Substitutions in an antibody Fv designed against ribosomal protein uL23

The target is large ribosomal subunit protein uL23 from the PVC group.

Target sequence: MKKDPYKVIENIVLTEKVVRMSERENKYVFRVHPRANKHDIKRAVEEIFGVTVLAVNTMRRKGKPKRERMINYGRTAAWKRAIVTLKEGEKIEIA

Starting Fv, with heavy chain (HC) and light chain (LC) each numbered sequentially: VH: EVKLEESGGGLVQPGGSMKLSCVASGFTSSFLAINWVRQSPEKGLDWVAEIIYSEDIDVTHYAESVKGRFTISRDDSKNSVYLQMNNLRPEDTGIYYCTPGGHYFEYWGQGTLVTVSA VL: DVVMTQTPLSLPVSLGDQASISCRSSQSLVYSDGYTFLHWFLQKPGQSPKLLIYKVSNRASGVPERFSGSGSGTDFTLKISRVEAEDLGVYFCSQRYGNTYTFGGGTKLEIK

This is the structural model for those sequences.
Amino acid sequence: MKKDPYKVIENIVLTEKVVRMSERENKYVFRVHPRANKHDIKRAVEEIFGVTVLAVNTMRRKGKPKRERMINYGRTAAWKRAIVTLKEGEKIEIA
Amino acid sequence: EVKLEESGGGLVQPGGSMKLSCVASGFTSSFLAINWVRQSPEKGLDWVAEIIYSEDIDVTHYAESVKGRFTISRDDSKNSVYLQMNNLRPEDTGIYYCTPGGHYFEYWGQGTLVTVSA
Amino acid sequence: DVVMTQTPLSLPVSLGDQASISCRSSQSLVYSDGYTFLHWFLQKPGQSPKLLIYKVSNRASGVPERFSGSGSGTDFTLKISRVEAEDLGVYFCSQRYGNTYTFGGGTKLEIK
């Protein structure tokens, strides 16, 4: 399997704001691999969940600082957030 | 290394219940997709259920023939996926495979035999 | 539900022959942006099925080059350019459309 979609999509974001976005706008928010581009994300979401993706918007997030004692020892890994819009009438039913 | 083993099959009367287990480990992805597929001489290969999951969420899908009777679930602490089968019918008879690897059905276990007979 | 029809049901061959197995769907399997989630499996006697070809034409890891897949829309073909004894068994196609899956009825490849 070239370019594993299950490694492109790392998790789904389930904050209250995101849940309302899903209900109102048929948009879903994913944590994705930082090197994934929009085409990788579209294909992965369609392949994993069997839905039709109309749009992908991405934003890169810096990792959180790591600290030990009195100094900052680097950061957690960077990650990317993707907002994915699905075709009307299709949804991902999350339990 | 991917490791996979089904268990829990056996003989059951129509209307009975049975729970199948699949121990699956060695995957590196954060999201996993595991299916149950059954096989009988009369129907061949027949998809049953899918669970797509991460640490926090489950997304499940079912074949129409089992909807309302079967429930797929998981327990990450045991690296396990389960298929709870209720109100079993003779046509549910077959070898049940646990198939990780998403819609490709990339990995197949050895299967566990379910026999539904009076 | 999408129905997958395989032909032939049985395909007797001599070793070294080319074999061709057909899988036809009851509706187009073309998904978003032209993708098609059609796959091929071989089940040897006494064994579980094994993935051969994924997404119409891509060989799975370790699958010999003599296996090739093709097709689009509703008609799909698996070809074996030179049948070997280890290729004998039952071949299945599978498809995904939306969030459900169906399999073809199987084609038994056997020696004349």

All structures and outcomes here are computed predictions, untested by experiment.

Trial 1. LC N99->D, in CDR-L3 of the starting design, is predicted to be very harmful. The asparagine only grazes target F49 and G50, and with aspartate the Fv has no reliably modelled position on the target. A negative charge may be costly beside an aromatic ring and uncharged backbone, but such light contacts do not establish the cause.

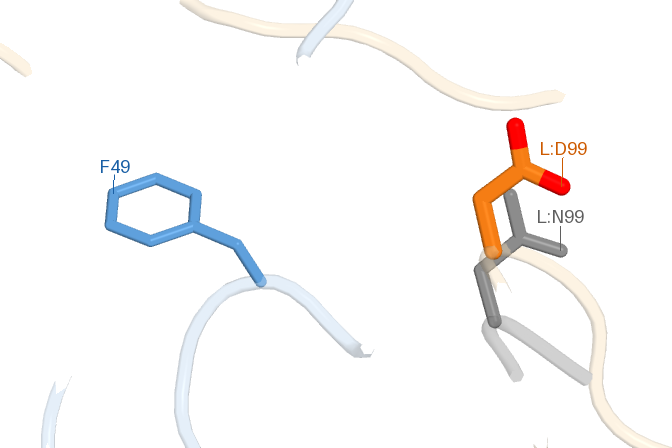
LC N99->D near target F49, with the old side chain in gray, the new one in orange and the target in blue. Dashes in these pictures mark polar contacts in a single prediction; a bond that most other predictions lack is treated as absent in the text.

Trial 2. Together, HC F31->Y, LC S32->A and LC N99->S are expected to reduce affinity sharply. In the starting design, HC F31 of CDR-H1 lies against target I9, E10, N11 and F49, LC S32 of CDR-L1 hydrogen-bonds to target K42 and E46, and LC N99 sits at the margin. The variant cannot be placed with confidence. Tyrosine may crowd its site, and alanine lacks the serine's bonding hydroxyl, but no single substitution can be blamed.

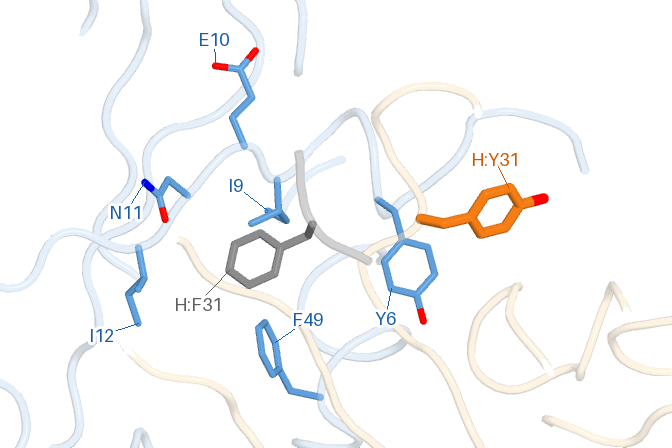
HC F31->Y, overlaid on the earlier design's pose, with target Y6, I9, E10, N11, I12 and F49.

Trial 3. HC F31->I is expected to enhance affinity. Isoleucine stays against target I9 and E10 while giving up the ring's contacts with target N11 and F49. Since contact is lost, the benefit may come from shape, with a compact aliphatic group fitting more easily beside the target strand. This variant becomes the current lead.

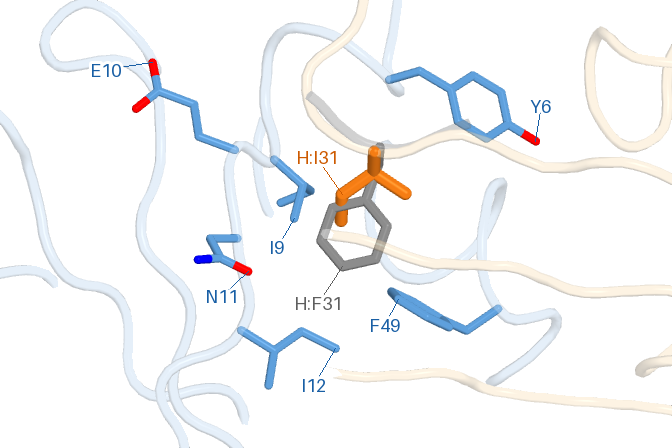
HC F31->I with target Y6, I9, E10, N11, I12 and F49.

Trial 4. With HC G102->R in CDR-H3, the Fv is much less likely to bind, by the model. The glycine just brushes target Y6, and the arginine variant yields no dependable arrangement of the complex. Added bulk or lost backbone freedom may disturb the loop in this setting. The current lead keeps its glycine.

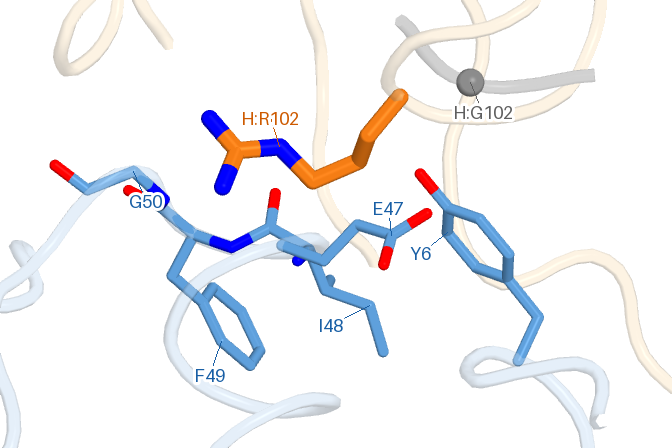
HC G102->R, overlaid on the earlier design's pose, with target Y6, E47, I48, F49 and G50.

Trial 5. HC I57->W, in CDR-H2, is predicted to be advantageous. Tryptophan preserves the isoleucine's packing against target I12, L14 and I94, reaches target F49 and hydrogen-bonds to target N11. An indole plausibly suits this site because it offers a broad face to the hydrophobic patch and an NH group to its polar edge. Nearby, HC S54 and D56 lose their hydrogen bonds to target N11, HC I31 gains contact with target Y6 and N11, and HC S30 exchanges packing against target E10 for a hydrogen bond to its backbone. The tryptophan is carried forward.

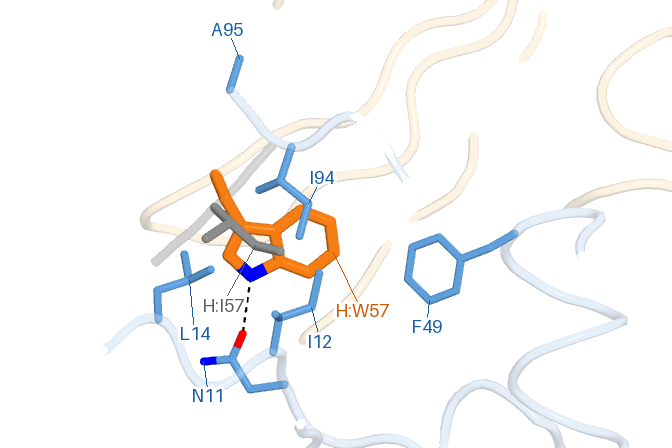
HC I57->W with target N11, I12, L14, F49, I94 and A95.

Trial 6. HC G102->R, now in the presence of HC W57, is predicted to be severely damaging. Where glycine merely skims target Y6, arginine rests against the ring and forms a salt bridge with target D4. However, its positive charge approaches target K7, and HC H103 loses its hydrogen bond to target E47. These costs may outweigh the new ion pair, and the substitution is dropped.

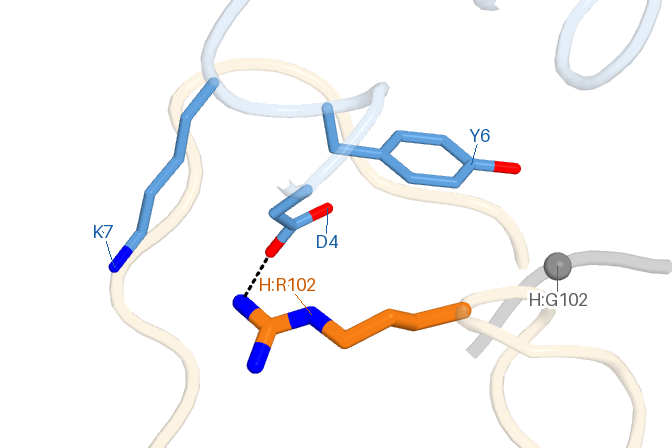
HC G102->R with target D4, Y6 and K7.

Trial 7. HC G101->H, the adjacent position in CDR-H3, is predicted to be harmless, though without benefit. Glycine has no consistent contact with the target, whereas histidine hydrogen-bonds to target Y6 and lies against target E47. Meanwhile HC H103 loses both its hydrogen bond and its packing with that glutamate, so one histidine seems to take over from the other. The current lead is unchanged.

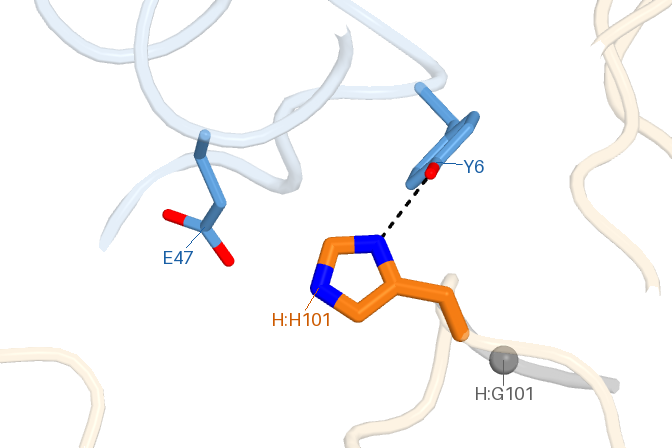
HC G101->H with target Y6 and E47.

Trial 8. HC T28->V, in CDR-H1, is expected to leave affinity about the same. Valine resembles threonine in shape but has no hydroxyl, and the hydrogen bond to target K7 fades to a glancing contact. The bond from LC S32 to target K42 also disappears. Neither bond appears essential here, and the valine is not adopted.

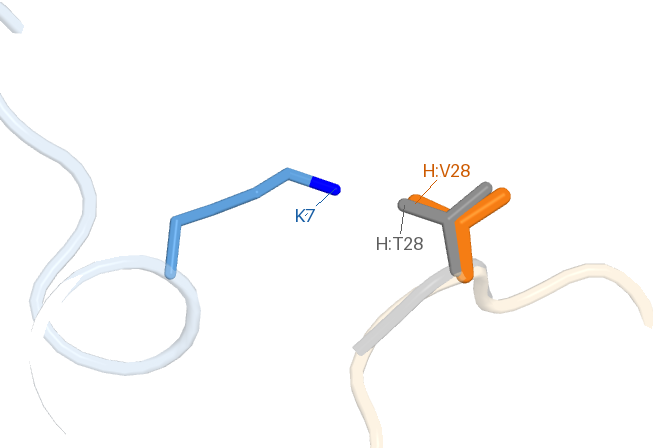
HC T28->V with target K7.

Trial 9. The combination of HC W57->F, LC Y35->N and LC R96->H is predicted to be highly damaging. Phenylalanine still meets target I12 and F49, but loses target L14 and I94 and the hydrogen bond to target N11, which bonds to HC S54 instead. In CDR-L1, asparagine scarcely reaches target R43, which the tyrosine both packs against and hydrogen-bonds. In CDR-L3, histidine lacks the arginine's hydrogen bonds to the backbone of target E46 and E47. Each replacement has less reach and may share in the loss, and none is kept.

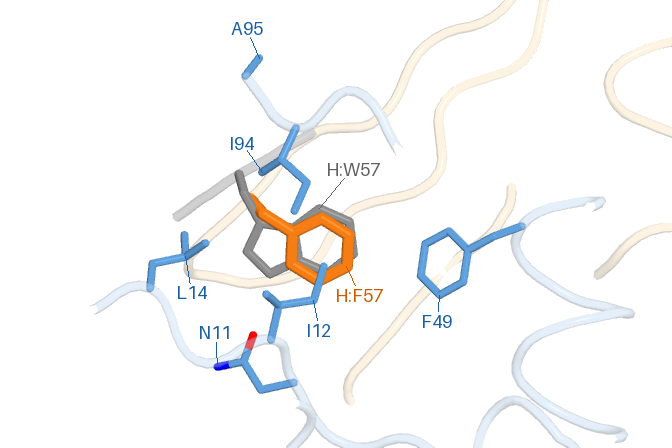
HC W57->F with target N11, I12, L14, F49, I94 and A95.

Trial 10. LC F37->L, in CDR-L1, is predicted to be tolerated. Leucine lies against target E47 as phenylalanine does, which suggests that this contact needs no aromatic ring. LC D33 gains a hydrogen bond to target H39 and LC Y35 gains contact with target E47, without evident advantage. The current lead retains phenylalanine.

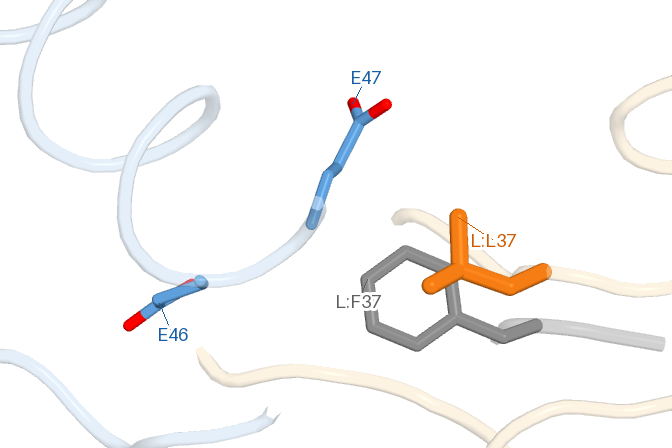
LC F37->L with target E46 and E47.

Trial 11. A variant carrying HC W57->E, HC V59->F and LC G98->A is far less likely to bind, by the model. In the current lead, HC W57 covers the hydrophobic patch, HC V59 rests on target I94 and LC G98 lightly touches target G50. No trustworthy pose emerges for the variant. A carboxylate is probably a poor match for that patch, although the added bulk at the other positions may also matter. All three substitutions are discarded.

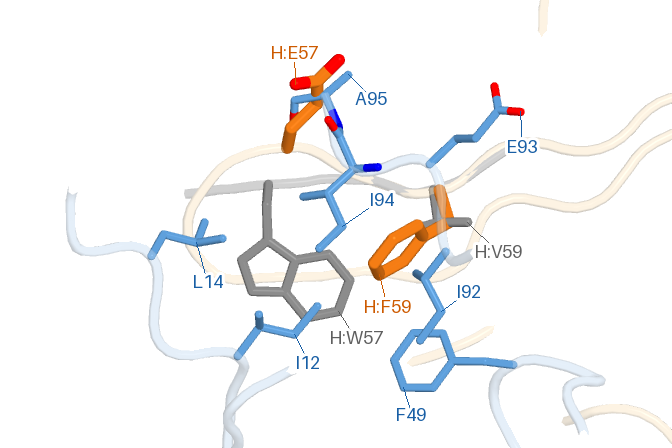
HC W57->E and HC V59->F, overlaid on the earlier design's pose, with target I12, L14, F49 and I92 through A95.

Trial 12. HC D58->E, HC G101->H and HC G102->R are jointly predicted to be helpful. Glutamate keeps the aspartate's main-chain hydrogen bond with target A95. In place of the largely unengaged glycines, histidine bonds to target Y6 and meets target E47, while arginine pairs with target D4 and lies on target Y6, still close to target K7. The hydrogen bonds from HC T28 to target K7 and from HC H103 to target E47 are lost, as is the contact of HC I31 with target N11. Alone, the arginine is predicted to be very harmful and the histidine neutral, so the substitutions seem to depend on one another, in a way the contacts do not resolve. All three enter the current lead.

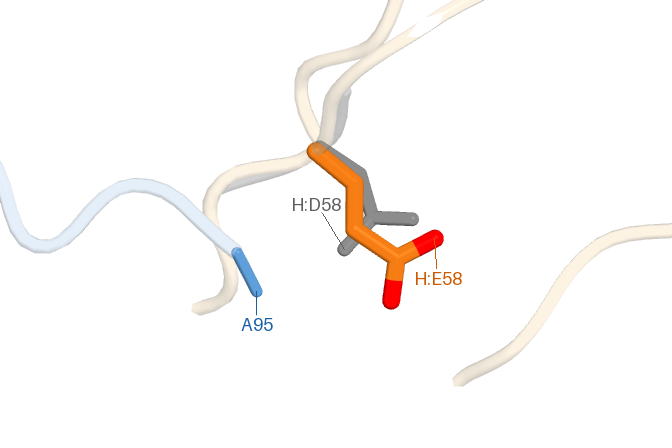
HC D58->E with target A95.

Trial 13. Little change in affinity is expected from HC S29->T in CDR-H1. Both side chains sit against target Y6, and HC I31 regains contact with target N11. The site appears to have room for the extra methyl group without rewarding it, and serine stays.

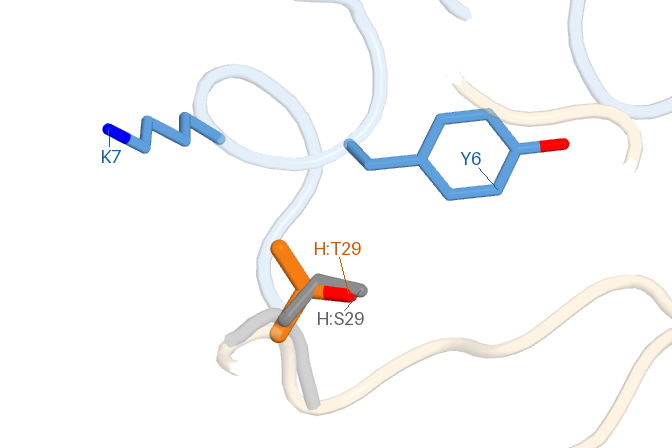
HC S29->T with target Y6 and K7.

Trial 14. HC W57->I, HC E58->D and LC F37->Y, made together, are expected to reduce affinity greatly. Isoleucine keeps contact with target I12, L14 and I94 but lacks the indole's interactions with target N11 and F49, which pass to HC S54 and V59. Aspartate preserves the backbone bond with target A95, and tyrosine still lies against target E47. Elsewhere, HC V59 leaves target I94, LC S32 and D33 lose their hold on target K42, and LC Y31 gains a bond to the backbone of target G50. Removal of the tryptophan is a likely contributor, given trial 5, but is not isolated here. The current lead stands.

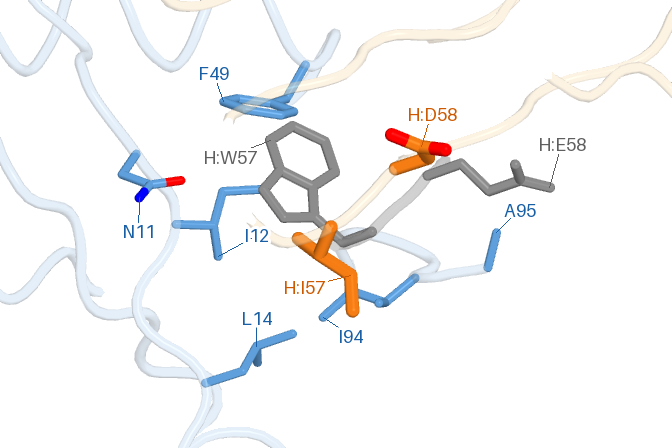
HC W57->I and HC E58->D with target N11, I12, L14, F49, I94 and A95.

Trial 15. LC R96->Q is predicted to be harmless. In the current lead, arginine hydrogen-bonds to the backbone of target E47 and I48, and glutamine keeps the bond to E47. A donor that reaches the backbone may therefore matter more than a positive charge. With no predicted gain, arginine is retained.

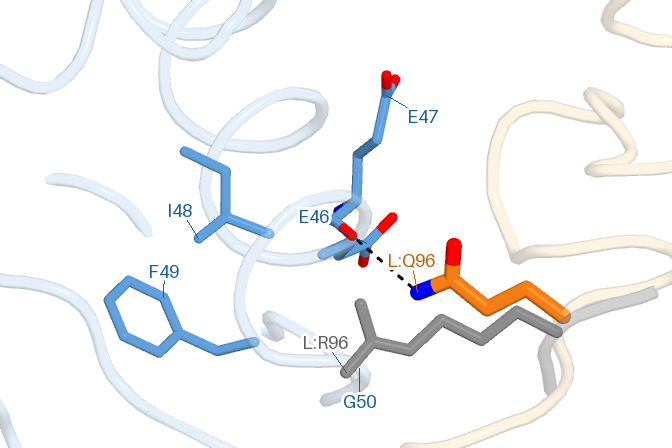
LC R96->Q with target E46, E47, I48, F49 and G50.

Trial 16. With LC G98->T in CDR-L3, the Fv is about as likely to bind as before, by the model. Glycine grazes target G50, and threonine makes similarly faint contact with target G50 and E90. The neighboring LC N99 gains a main-chain hydrogen bond with target G50. This edge of the interface seems to accept a small side chain, but the substitution is not carried forward.

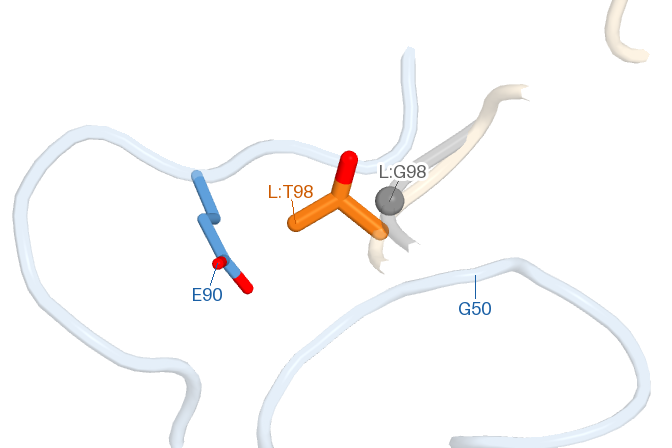
LC G98->T with target G50 and E90.

Trial 17. HC W57->G is predicted to be very harmful. Without the indole, the hydrogen bond to target N11 and the packing across target I12, L14, F49 and I94 give way to slight contact with target I12, I94 and A95. HC S54 engages target N11 and HC I31 shifts from target E10 to I12, apparently without compensating. This lone substitution is direct evidence that the modelled interface relies on the tryptophan, which stays.

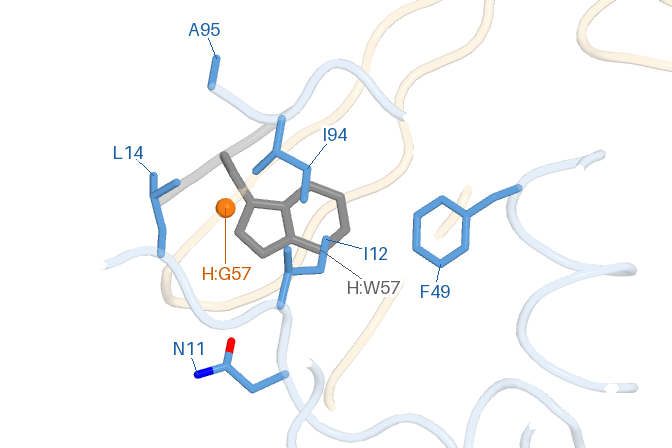
HC W57->G with target N11, I12, L14, F49, I94 and A95.

Trial 18. HC H101->T is predicted to be tolerated, with no clear change. Histidine hydrogen-bonds to target Y6 and rests against target E47, whereas threonine only brushes the tyrosine. Those histidine contacts are therefore unlikely to explain the gain in trial 12. Having a side chain here might help shape the loop for HC R102, but a role for HC E58 cannot be excluded. The current lead keeps histidine.

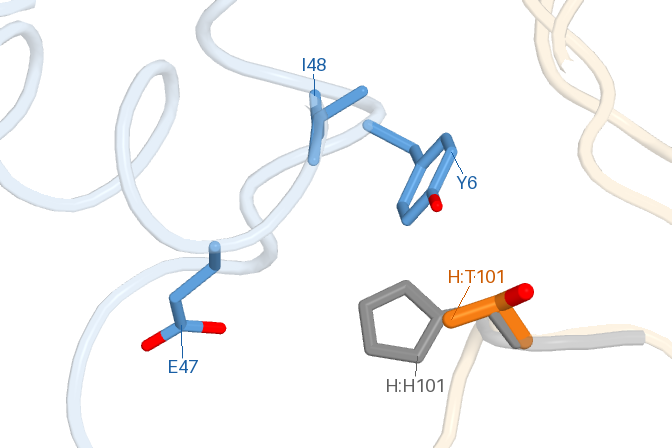
HC H101->T with target Y6, E47 and I48.

The best design overall comes from trial 12 and carries HC F31->I, I57->W, D58->E, G101->H and G102->R, with the light chain unaltered. By the model, it is far more likely to bind than the starting design, and its interface is predicted with confidence.

Final sequence: VH: EVKLEESGGGLVQPGGSMKLSCVASGFTSSILAINWVRQSPEKGLDWVAEIIYSEDWEVTHYAESVKGRFTISRDDSKNSVYLQMNNLRPEDTGIYYCTPHRHYFEYWGQGTLVTVSA VL: DVVMTQTPLSLPVSLGDQASISCRSSQSLVYSDGYTFLHWFLQKPGQSPKLLIYKVSNRASGVPERFSGSGSGTDFTLKISRVEAEDLGVYFCSQRYGNTYTFGGGTKLEIK

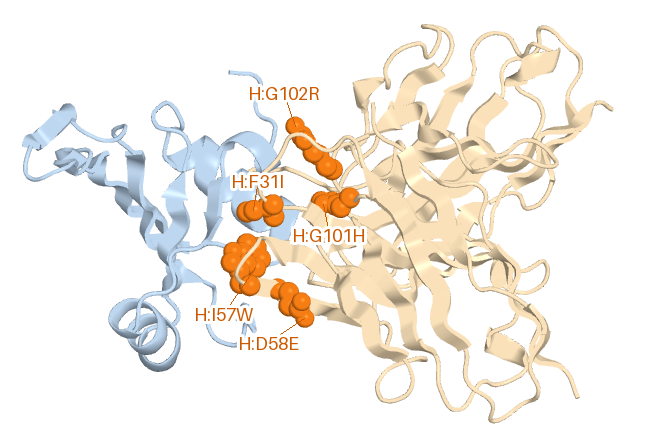
The whole final complex, with the target in pale blue, the binder in pale orange and the side chains that differ from the start as orange spheres.

The predictions most clearly favor a large aromatic side chain with a hydrogen-bond donor at HC 57, where tryptophan covers target I12, L14, F49 and I94 and bonds to target N11. They also prefer isoleucine to phenylalanine at HC 31, beside target Y6, I9 and E10. Aliphatic HC I52 and V59 extend the nonpolar surface, and the HC 58 backbone pairs with target A95. Arginine at HC 102, reaching target D4 and Y6, is favored only in combination, here with glutamate at HC 58 and histidine or threonine at HC 101.

Along the target helix bearing K42, R43 and E47, the favored design supplies polar groups and packing from CDR-L1, a salt bridge from LC K55 and a hydrogen bond from HC Y104, although most of these are not tested singly. Phenylalanine or leucine serves at LC 37, and a long donor, arginine or glutamine, at LC 96. HC 28, HC 29 and LC 98 accept small changes without predicted gain. The predictions argue against shrinking HC W57, introducing HC R102 on its own and placing aspartate at LC 99.